The target is a sensor domain-containing diguanylate cyclase from Aeromonas, possibly just one domain of it: MNPQGEVTWLWDRGRVVDRDADGKPLRIMGSHIDITQRKAYEQRLAERANSDALTGLLNRQGFGKAFAQQQHDGAGALLFIDLDDFKGINDQLGHACGDQVLQQMAEWLRLIMPGSALCGRYGGDEFVVHLSRGVSSHALAELADALIGRMQSYVPRPGCSQRVGLSIGIALWEGASLSFRQALEVADQAMYEAKARGKRAWHLLRV

The starting binder is a nanobody (VHH) of 113 residues: DVQLQASGGGSVQAGGSLRLSCVASQNVFRFALMGWYRQVPGSQRERVALILKLSTIYAGSVEGRFTISRDNAKNSIYLQMNNLKPEDSAVYYCRASRRSDYWGQGTQVTVSS

Co-folded model of the target and the binder:
Amino acid sequence: MNPQGEVTWLWDRGRVVDRDADGKPLRIMGSHIDITQRKAYEQRLAERANSDALTGLLNRQGFGKAFAQQQHDGAGALLFIDLDDFKGINDQLGHACGDQVLQQMAEWLRLIMPGSALCGRYGGDEFVVHLSRGVSSHALAELADALIGRMQSYVPRPGCSQRVGLSIGIALWEGASLSFRQALEVADQAMYEAKARGKRAWHLLRV
Amino acid sequence: DVQLQASGGGSVQAGGSLRLSCVASQNVFRFALMGWYRQVPGSQRERVALILKLSTIYAGSVEGRFTISRDNAKNSIYLQMNNLKPEDSAVYYCRASRRSDYWGQGTQVTVSS
Repeated sequence: MNPQGEVTWLWDRGRVVDRDADGKPLRIMGSHIDITQRKAYEQRLAERANSDALTGLLNRQGFGKAFAQQQHDGAGALLFIDLDDFKGINDQLGHACGDQVLQQMAEWLRLIMPGSALCGRYGGDEFVVHLSRGVSSHALAELADALIGRMQSYVPRPGCSQRVGLSIGIALWEGASLSFRQALEVADQAMYEAKARGKRAWHLLRV
Repeated sequence: DVQLQASGGGSVQAGGSLRLSCVASQNVFRFALMGWYRQVPGSQRERVALILKLSTIYAGSVEGRFTISRDNAKNSIYLQMNNLKPEDSAVYYCRASRRSDYWGQGTQVTVSS
């Protein structure tokens, strides 16, 4: 019961036991709506715990859970994506502009990646993508090139000469599954090589 | 161009040990990863152990039995293989990768029952 004397219906066990001044159910009997409301609340908490509020992508925790639940019969890929010079965007154009860059990156991930892909924001300017089925190195190269090309052409603010690049590390495996930690370690090493080539590039390591 | 020479294979009874060596013609710490793969006839090469800059990765079937290591002074990586089983019999290839992949010629490991 709420402090205003209102009664709410319980579908699972119930009858209206009281109504508020507007005729709406004031008191609910039983646990079904309470369980339903509790389950809906628990779902919303889990979604907030597993999603990035700015981009709507999975956050670090949510991505790790989804990765662990989805894969395991051999082939897969992980892309680890870093925005080159993102601090410079925030410092020169403000954090609102930086937030828009992150949201734009998320939109491109949803557009370019297969619908089955897991996409997440791993850190402040870092994104991760998992493809759980075998994907050719050629297809991965095309996906990486498409992302790099879009960000390279993106103007963060009208009239701005500032540009943001992407450095992408790709882990590609088949035969035996990797844990998320293992896949990320390989992709991180590949990203290091992409950055060593002058950034705005990708590198792929097979495992 | 990078040259890798694998050695240390041989025949051993189940439960035995072998140590594989792979000597590179360049500094081994310059590679993004190095490691060992194995192949039996009619199968694809399978990953056995990788060594990265900060960590190692093992196939589940060898974890706890095999240890990969690197010796920068000798431009070498090693695979210590303990408690060998007949299913470990294969040709073992060392690999080094940075921008290109380099493979050794392979060394045969045979484990008898």

The target site combines a helical face (Gln182, Glu185, Val186, Gln189, Glu193, Arg197), a strand from His203 to Val207, and a loop around Ala176. The nanobody meets it with its three binding loops, CDR1 to CDR3, and part of its framework. Numbering is sequential along each chain rather than by an antibody scheme, and every residue named here above 113 is the target's.

All structures and outcomes below are computed predictions, plausible but untested by experiment. Each variant is compared with the parent sequence, the best design up to that point, and mutations carry forward only where stated.

Binder Arg95, in CDR3, hydrogen-bonds to the backbone of target Arg206. What does R95Y do?

Result: The variant ranks far lower, and no reliable binding pose emerges. Tyrosine probably cannot reproduce the way arginine's long, flexible side chain reaches the target strand.

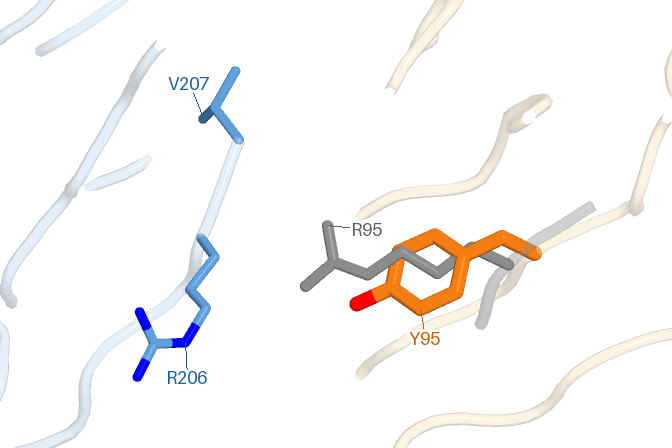
R95Y near target Arg206 and Val207, with the old side chain gray, the new one orange and target residues blue. Dashes in these pictures mark polar contacts in a single prediction; some don't hold up in repeat predictions, and the text doesn't count them.

In CDR1, Ala32 and Leu33 rest on target Leu205. In CDR2, Leu52 lies against Glu185, Val186 and Gln189, while Leu54 grazes Glu185. How do A32L, L33R, L52V and L54F fare together?

Result: The combination is computed to be highly unfavorable, and the binder's placement becomes uncertain. Putting a charge against Leu205 or shortening residue 52 could be responsible, but neither is isolated.

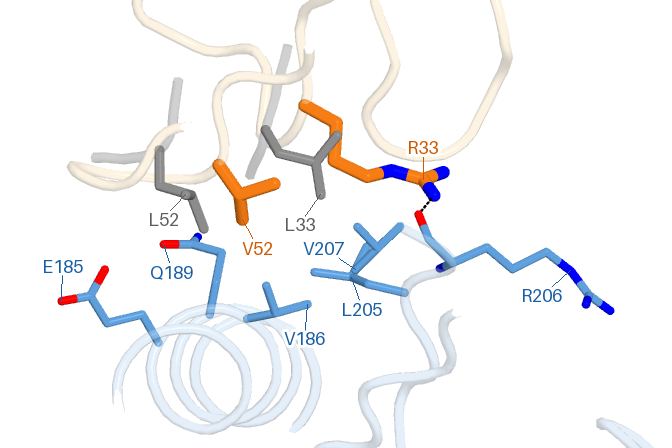
L33R and L52V, with target Glu185, Val186, Gln189 and Leu205.

Ser55, in CDR2, hydrogen-bonds to target Glu185. What follows from S55N?

Result: This variant ranks higher and becomes the parent sequence. Asn55 keeps a hydrogen bond to Glu185, adds one involving backbone and packs against that residue. The larger amide seems to seat the loop better around the carboxylate.

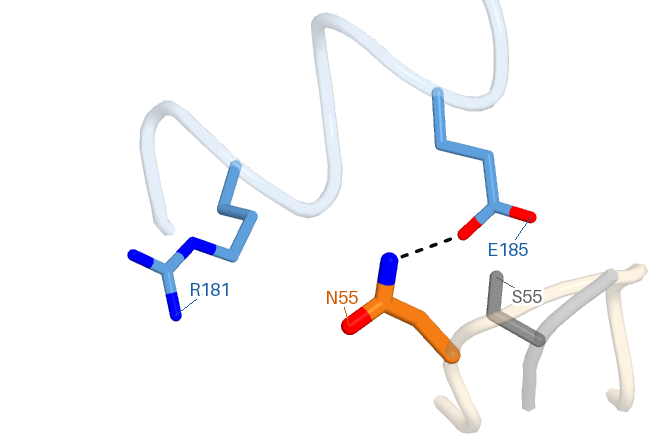
S55N beside target Arg181 and Glu185.

Binder Ala32 now leans on target Gln189. How does A32S compare?

Result: The mutation is predicted to be harmless but brings no gain, so it is not kept. Ser32 touches Leu205 instead, while binder Lys53 and Leu54 lose their backbone hydrogen bonds to Glu185. Trading one neighbor for another apparently achieves little.

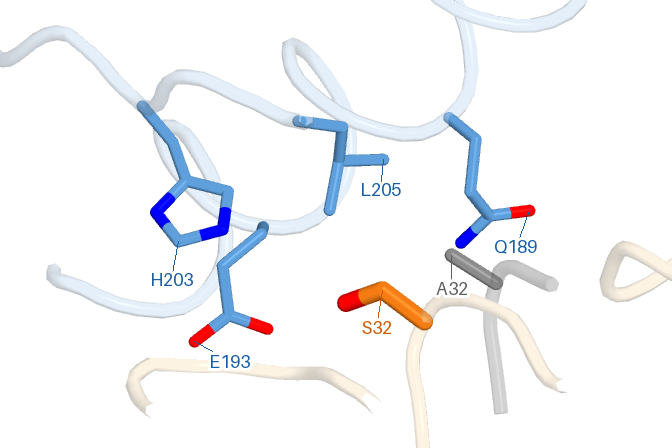
A32S among target Gln189, Glu193 and Leu205.

What happens when the same Ala32, against target Gln189, undergoes A32I?

Result: The variant is predicted to bind much more tightly, and A32I joins S55N in the parent sequence. Ile32 reaches both Gln189 and Leu205, suggesting that its nonpolar side chain fits the space between the target's helix and strand.

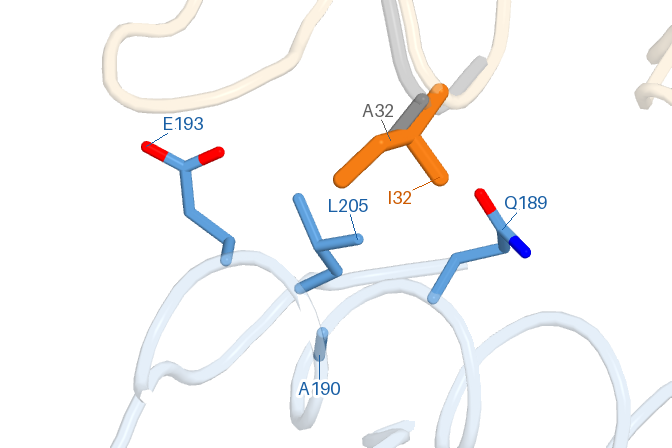
A32I with target Gln189, Ala190 and Leu205.

Ile57, in CDR2, contacts target Leu178 and Gln182. What is the effect of I57Q?

Result: It ranks lower. Gln57 hydrogen-bonds to Glu185 and the backbone of Gln182 but leaves Leu178. Although some contacts form elsewhere, framework Arg47 loses its hold on target Ala176 and Val207. The new bonds may not repay these losses, since polar groups must give up water to pair.

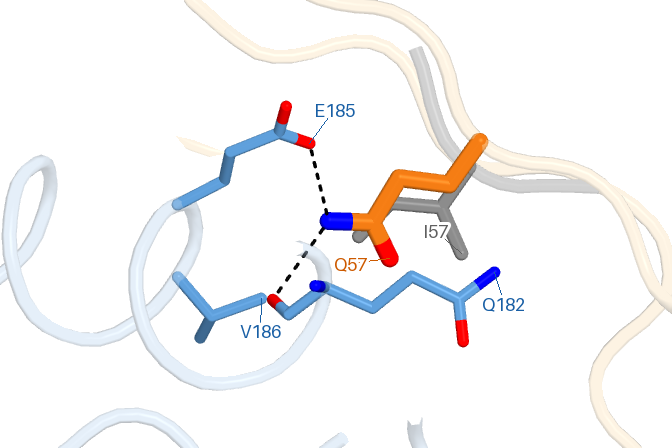
I57Q near target Gln182, Glu185 and Val186, with the old binder overlaid on the new pose.

Binder Arg30 has no lasting target contact, Asn55 bonds to Glu185, and Ser97 skims Leu205. Arg99 forms a salt bridge with Glu193 while lying against the similarly charged Arg197. What comes of R30I, N55S, S97E and R99S together?

Result: They are predicted to destabilize the complex greatly. Glu97 packs against Leu205, but Ser99 has no steady partner, Ser55 hardly reaches Glu185, and residues 53 and 54 lose their backbone bonds to it. Loosening the hold on both target glutamates is a plausible cause, though the mutations cannot be judged separately.

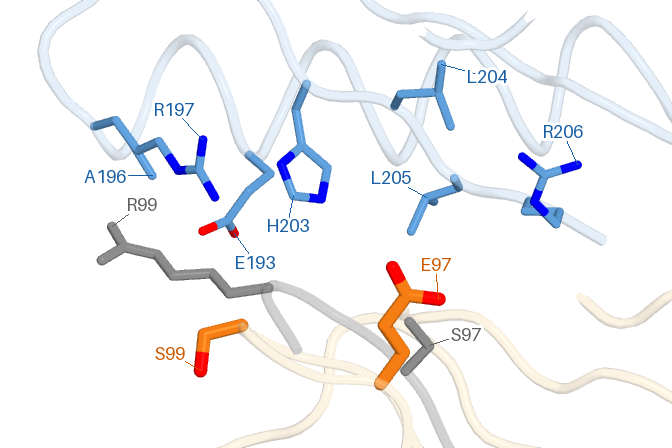
R99S and S97E with target Glu193, Arg197 and Leu205.

Arg99, in CDR3, lies by both the negative Glu193 and the positive Arg197 of the target. What does reversing its charge with R99D do?

Result: The mutation is computed to be unfavorable. Asp99 forms a salt bridge with Arg197 in place of the one with Glu193, and hydrogen bonds disappear between Arg47 and Val207 and between residues 53 and 54 and Glu185. These losses may outweigh the relief of repulsion.

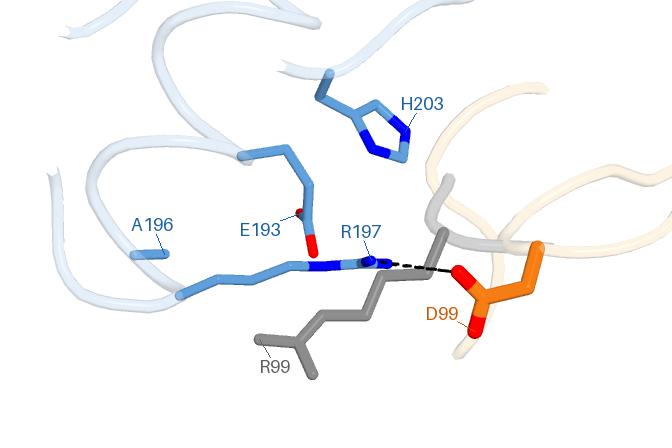
R99D beside target Glu193, Arg197 and His203.

Binder Leu52 sits against Glu185 and Val186 on the target helix. How does its isomer fare in L52I?

Result: Binding is predicted to be much weaker. Ile52 touches Val186 and Gln189 but no longer Glu185, which also loses its backbone bonds with Lys53 and Leu54. Isoleucine branches closer to the backbone, and that shape probably shifts CDR2.

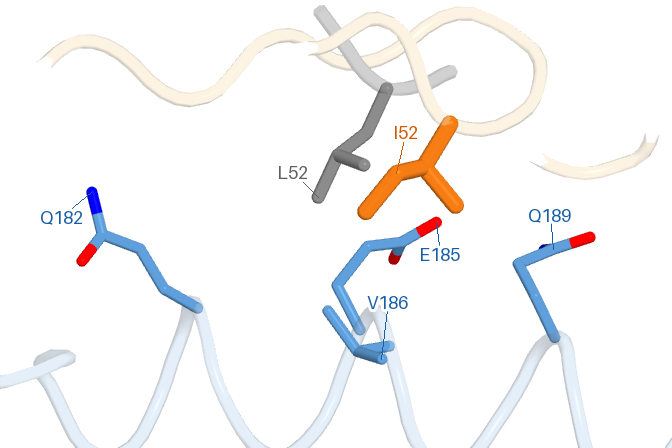
L52I against target Glu185, Val186 and Gln189.

With Leu52 again starting against target Glu185 and Val186, what does L52K do?

Result: It ranks far lower, with no dependable pose. Lysine could in principle pair with Glu185, but placing a charge against the nonpolar Val186 is likely to be costly.

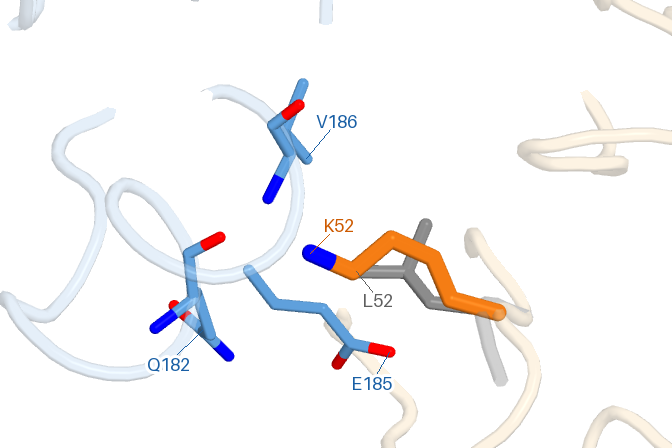
L52K overlaid on the earlier design's pose, near target Gln182, Glu185 and Val186.

Binder Leu52 contacts Glu185 and Val186, Lys53 and Leu54 make backbone hydrogen bonds to Glu185, and Arg95 bonds to the backbone of Arg206. What about L52K, K53N, L54H and R95M together?

Result: The set is predicted to be very harmful, leaving the complex without a trustworthy arrangement. L52K did as much alone, so little can be learned about the other three.

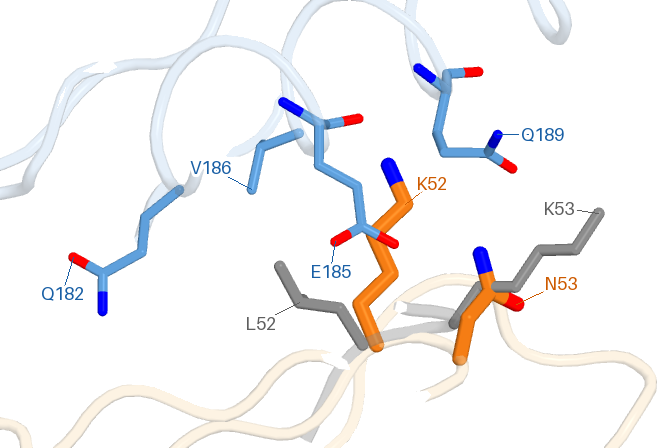
L52K and K53N overlaid on the earlier design's pose, near target Glu185, Val186 and Gln189.

Arg95 still bonds to the backbone of target Arg206. How does R95Y fare in a parent sequence carrying Ile32 and Asn55?

Result: Once more it ranks far lower and cannot be placed with confidence. The gains in CDR1 and CDR2 apparently cannot compensate for replacing this arginine.

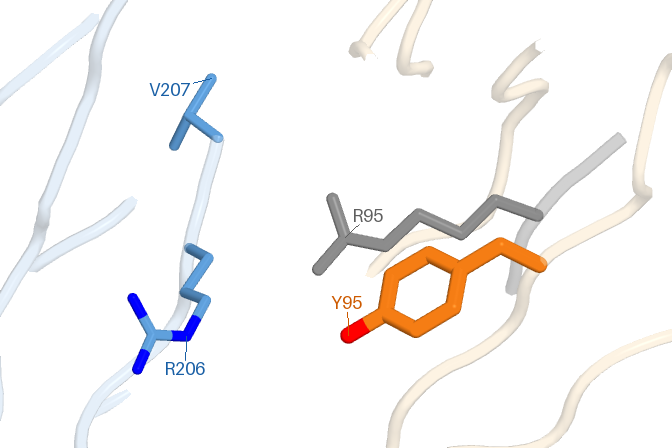
R95Y next to target Arg206 and Val207.

Binder Ile32 spans target Gln189 and Leu205. What is the effect of I32H?

Result: The mutation is computed to be strongly unfavorable. His32 keeps both contacts and hydrogen-bonds to Gln189 and Glu193, while binder Arg98 stops packing against Glu193. The contacts alone do not explain so large a drop; the rigid polar ring may fit poorly or be costly to bury.

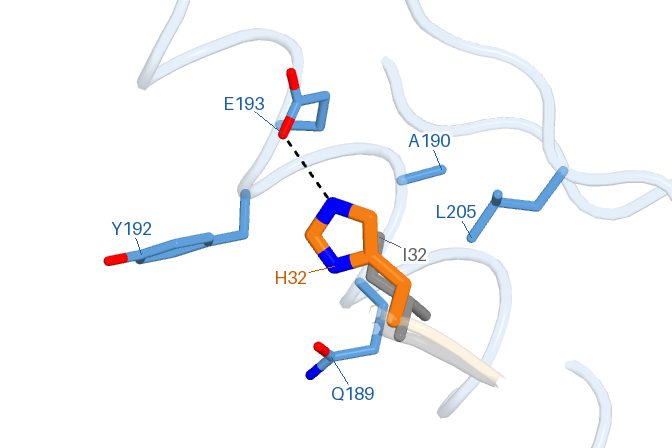
I32H among target Gln189, Glu193 and Leu205.

Starting from the same Ile32, between target Gln189 and Leu205, how does I32V compare?

Result: The variant is predicted to bind far more weakly. Val32, one carbon smaller, retains Gln189 but loses Leu205, which supports the idea that this position should reach both helix and strand.

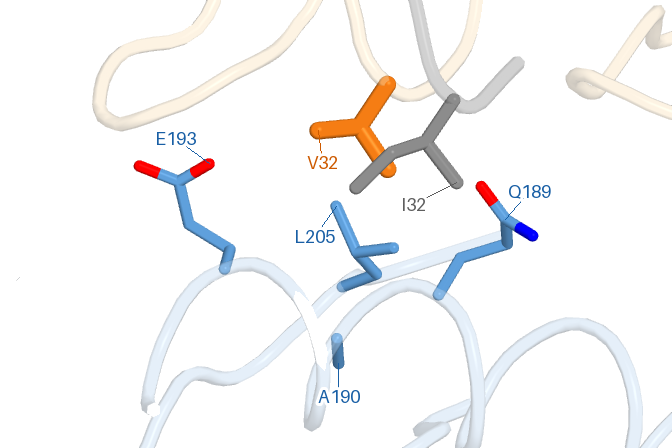
I32V with target Gln189, Ala190 and Leu205.

Binder Ile32 touches Gln189 and Leu205, Lys53 makes a backbone bond to Glu185, Ser97 brushes Leu205, and Arg99 pairs with Glu193 beside Arg197. What do I32S, K53R, S97Q and R99D do together?

Result: The variant ranks higher, and all four mutations enter the parent sequence. Ser32 touches both Gln189 and Leu205 and hydrogen-bonds to Glu193. Arg53 lies against Tyr192 and makes a backbone bond to Gln189. Gln97 rests on Leu205 and bonds to the backbone of Arg206, while Asp99 pairs with Arg197. In exchange, Leu54 leaves Glu185, Arg47 loses its bond to Val207, and Arg98 comes near the positive Arg197.

Earlier, serine at 32 only matched alanine and R99D alone ranked lower, so context appears to matter. Ser32 may partly replace Arg99 as a partner for Glu193, but no single mutation can take the credit.

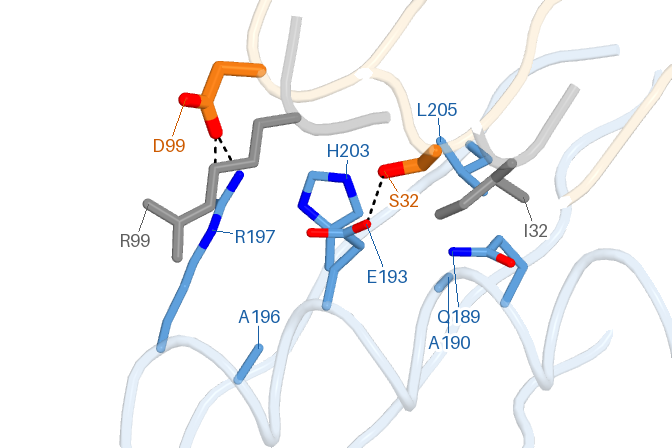
I32S and R99D with target Gln189, Glu193, Arg197 and Leu205.

Binder Leu52 now contacts target Glu185, Val186 and Gln189. What follows from L52D?

Result: It is predicted to destabilize the complex severely. Asp52 keeps Gln189 but loses Val186 and brings a negative charge close to Glu185, while Arg53 loses its bond to Gln189. Repulsion and lost nonpolar packing probably both contribute.

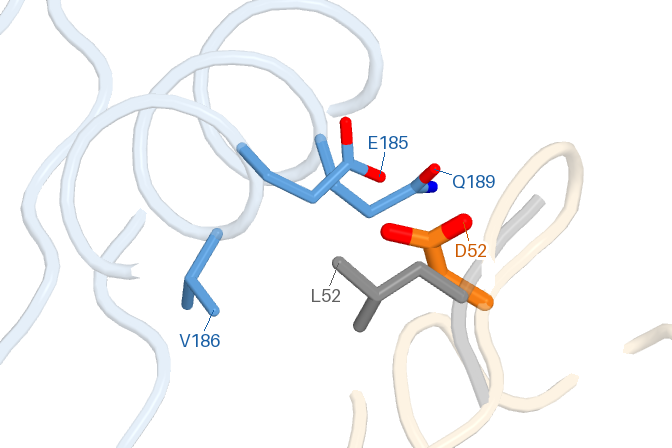
L52D beside target Glu185, Val186 and Gln189.

Binder Ser32 bonds to Glu193, Leu50 covers Val207, Arg53 engages Gln189 and Tyr192, and Gln97 meets Leu205 and Arg206. How do S32Q, L50D, R53V and Q97E fare together?

Result: They rank far lower, and no convincing pose is found. A charge against Val207 and the loss of the amide hydrogen-bond donor at 97 are possible causes, neither tested alone.

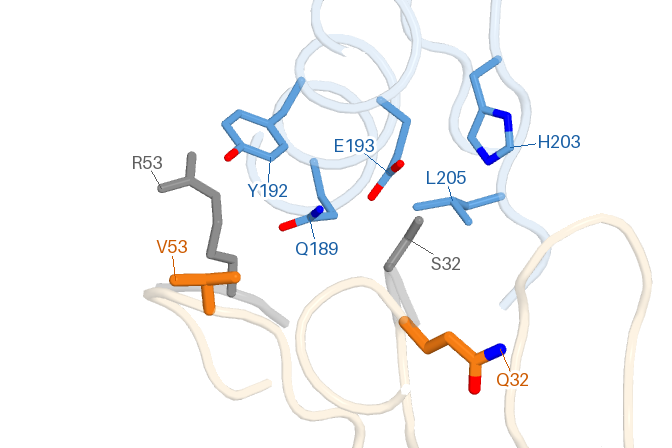
S32Q and R53V overlaid on the earlier design's pose, near target Gln189, Tyr192 and Glu193.

What does L52I do in the current parent sequence, where Leu52 touches target Gln189 as well as Glu185 and Val186?

Result: Here too it is predicted to be very harmful. Ile52 keeps Val186 and Gln189 but loses Glu185, and Arg53 lets go of Gln189 and Tyr192. In both backgrounds, the altered branching seems to disturb the neighboring residues.

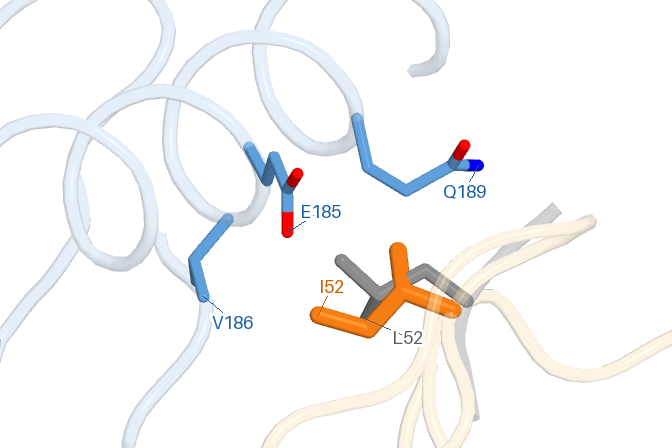
L52I with target Glu185, Val186 and Gln189.

The best design overall carries A32S, K53R, S55N, S97Q and R99D. It ranks far higher than the start, and its interface is predicted with confidence: DVQLQASGGGSVQAGGSLRLSCVASQNVFRFSLMGWYRQVPGSQRERVALILRLNTIYAGSVEGRFTISRDNAKNSIYLQMNNLKPEDSAVYYCRAQRDSDYWGQGTQVTVSS

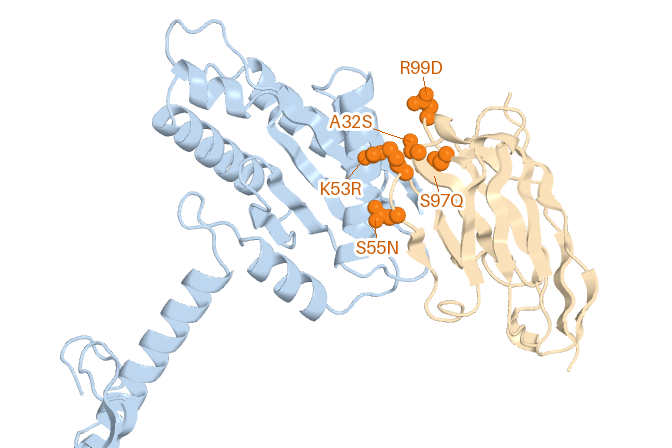
The final complex, with the target pale blue, the binder pale orange and side chains that differ from the start as orange spheres.

For this target, the predictions favor a binder that holds the helix and strand together. On the helix, they favor leucine at binder position 52, against Glu185 and Val186, with asparagine over serine at 55 and isoleucine over glutamine at 57. On the strand, they favor Arg95 bonding to the backbone of Arg206. Binder Tyr37, Arg47 and Leu50 surround Val207, though none was varied alone.

Between helix and strand, position 32 appears to need a side chain that reaches both Gln189 and Leu205 without a bulky ring. Isoleucine serves as a single mutation. Serine serves in company with Arg53, Gln97 and Asp99, a set best kept together, while Arg98 maintains a salt bridge to target Glu193.

The predictions argue against charge or altered branching at 52, tyrosine at 95, and histidine or valine at 32. They also caution against judging a mutation by its new hydrogen bond or salt bridge, since I57Q, I32H and R99D each gained such a contact and each, alone, ranked lower.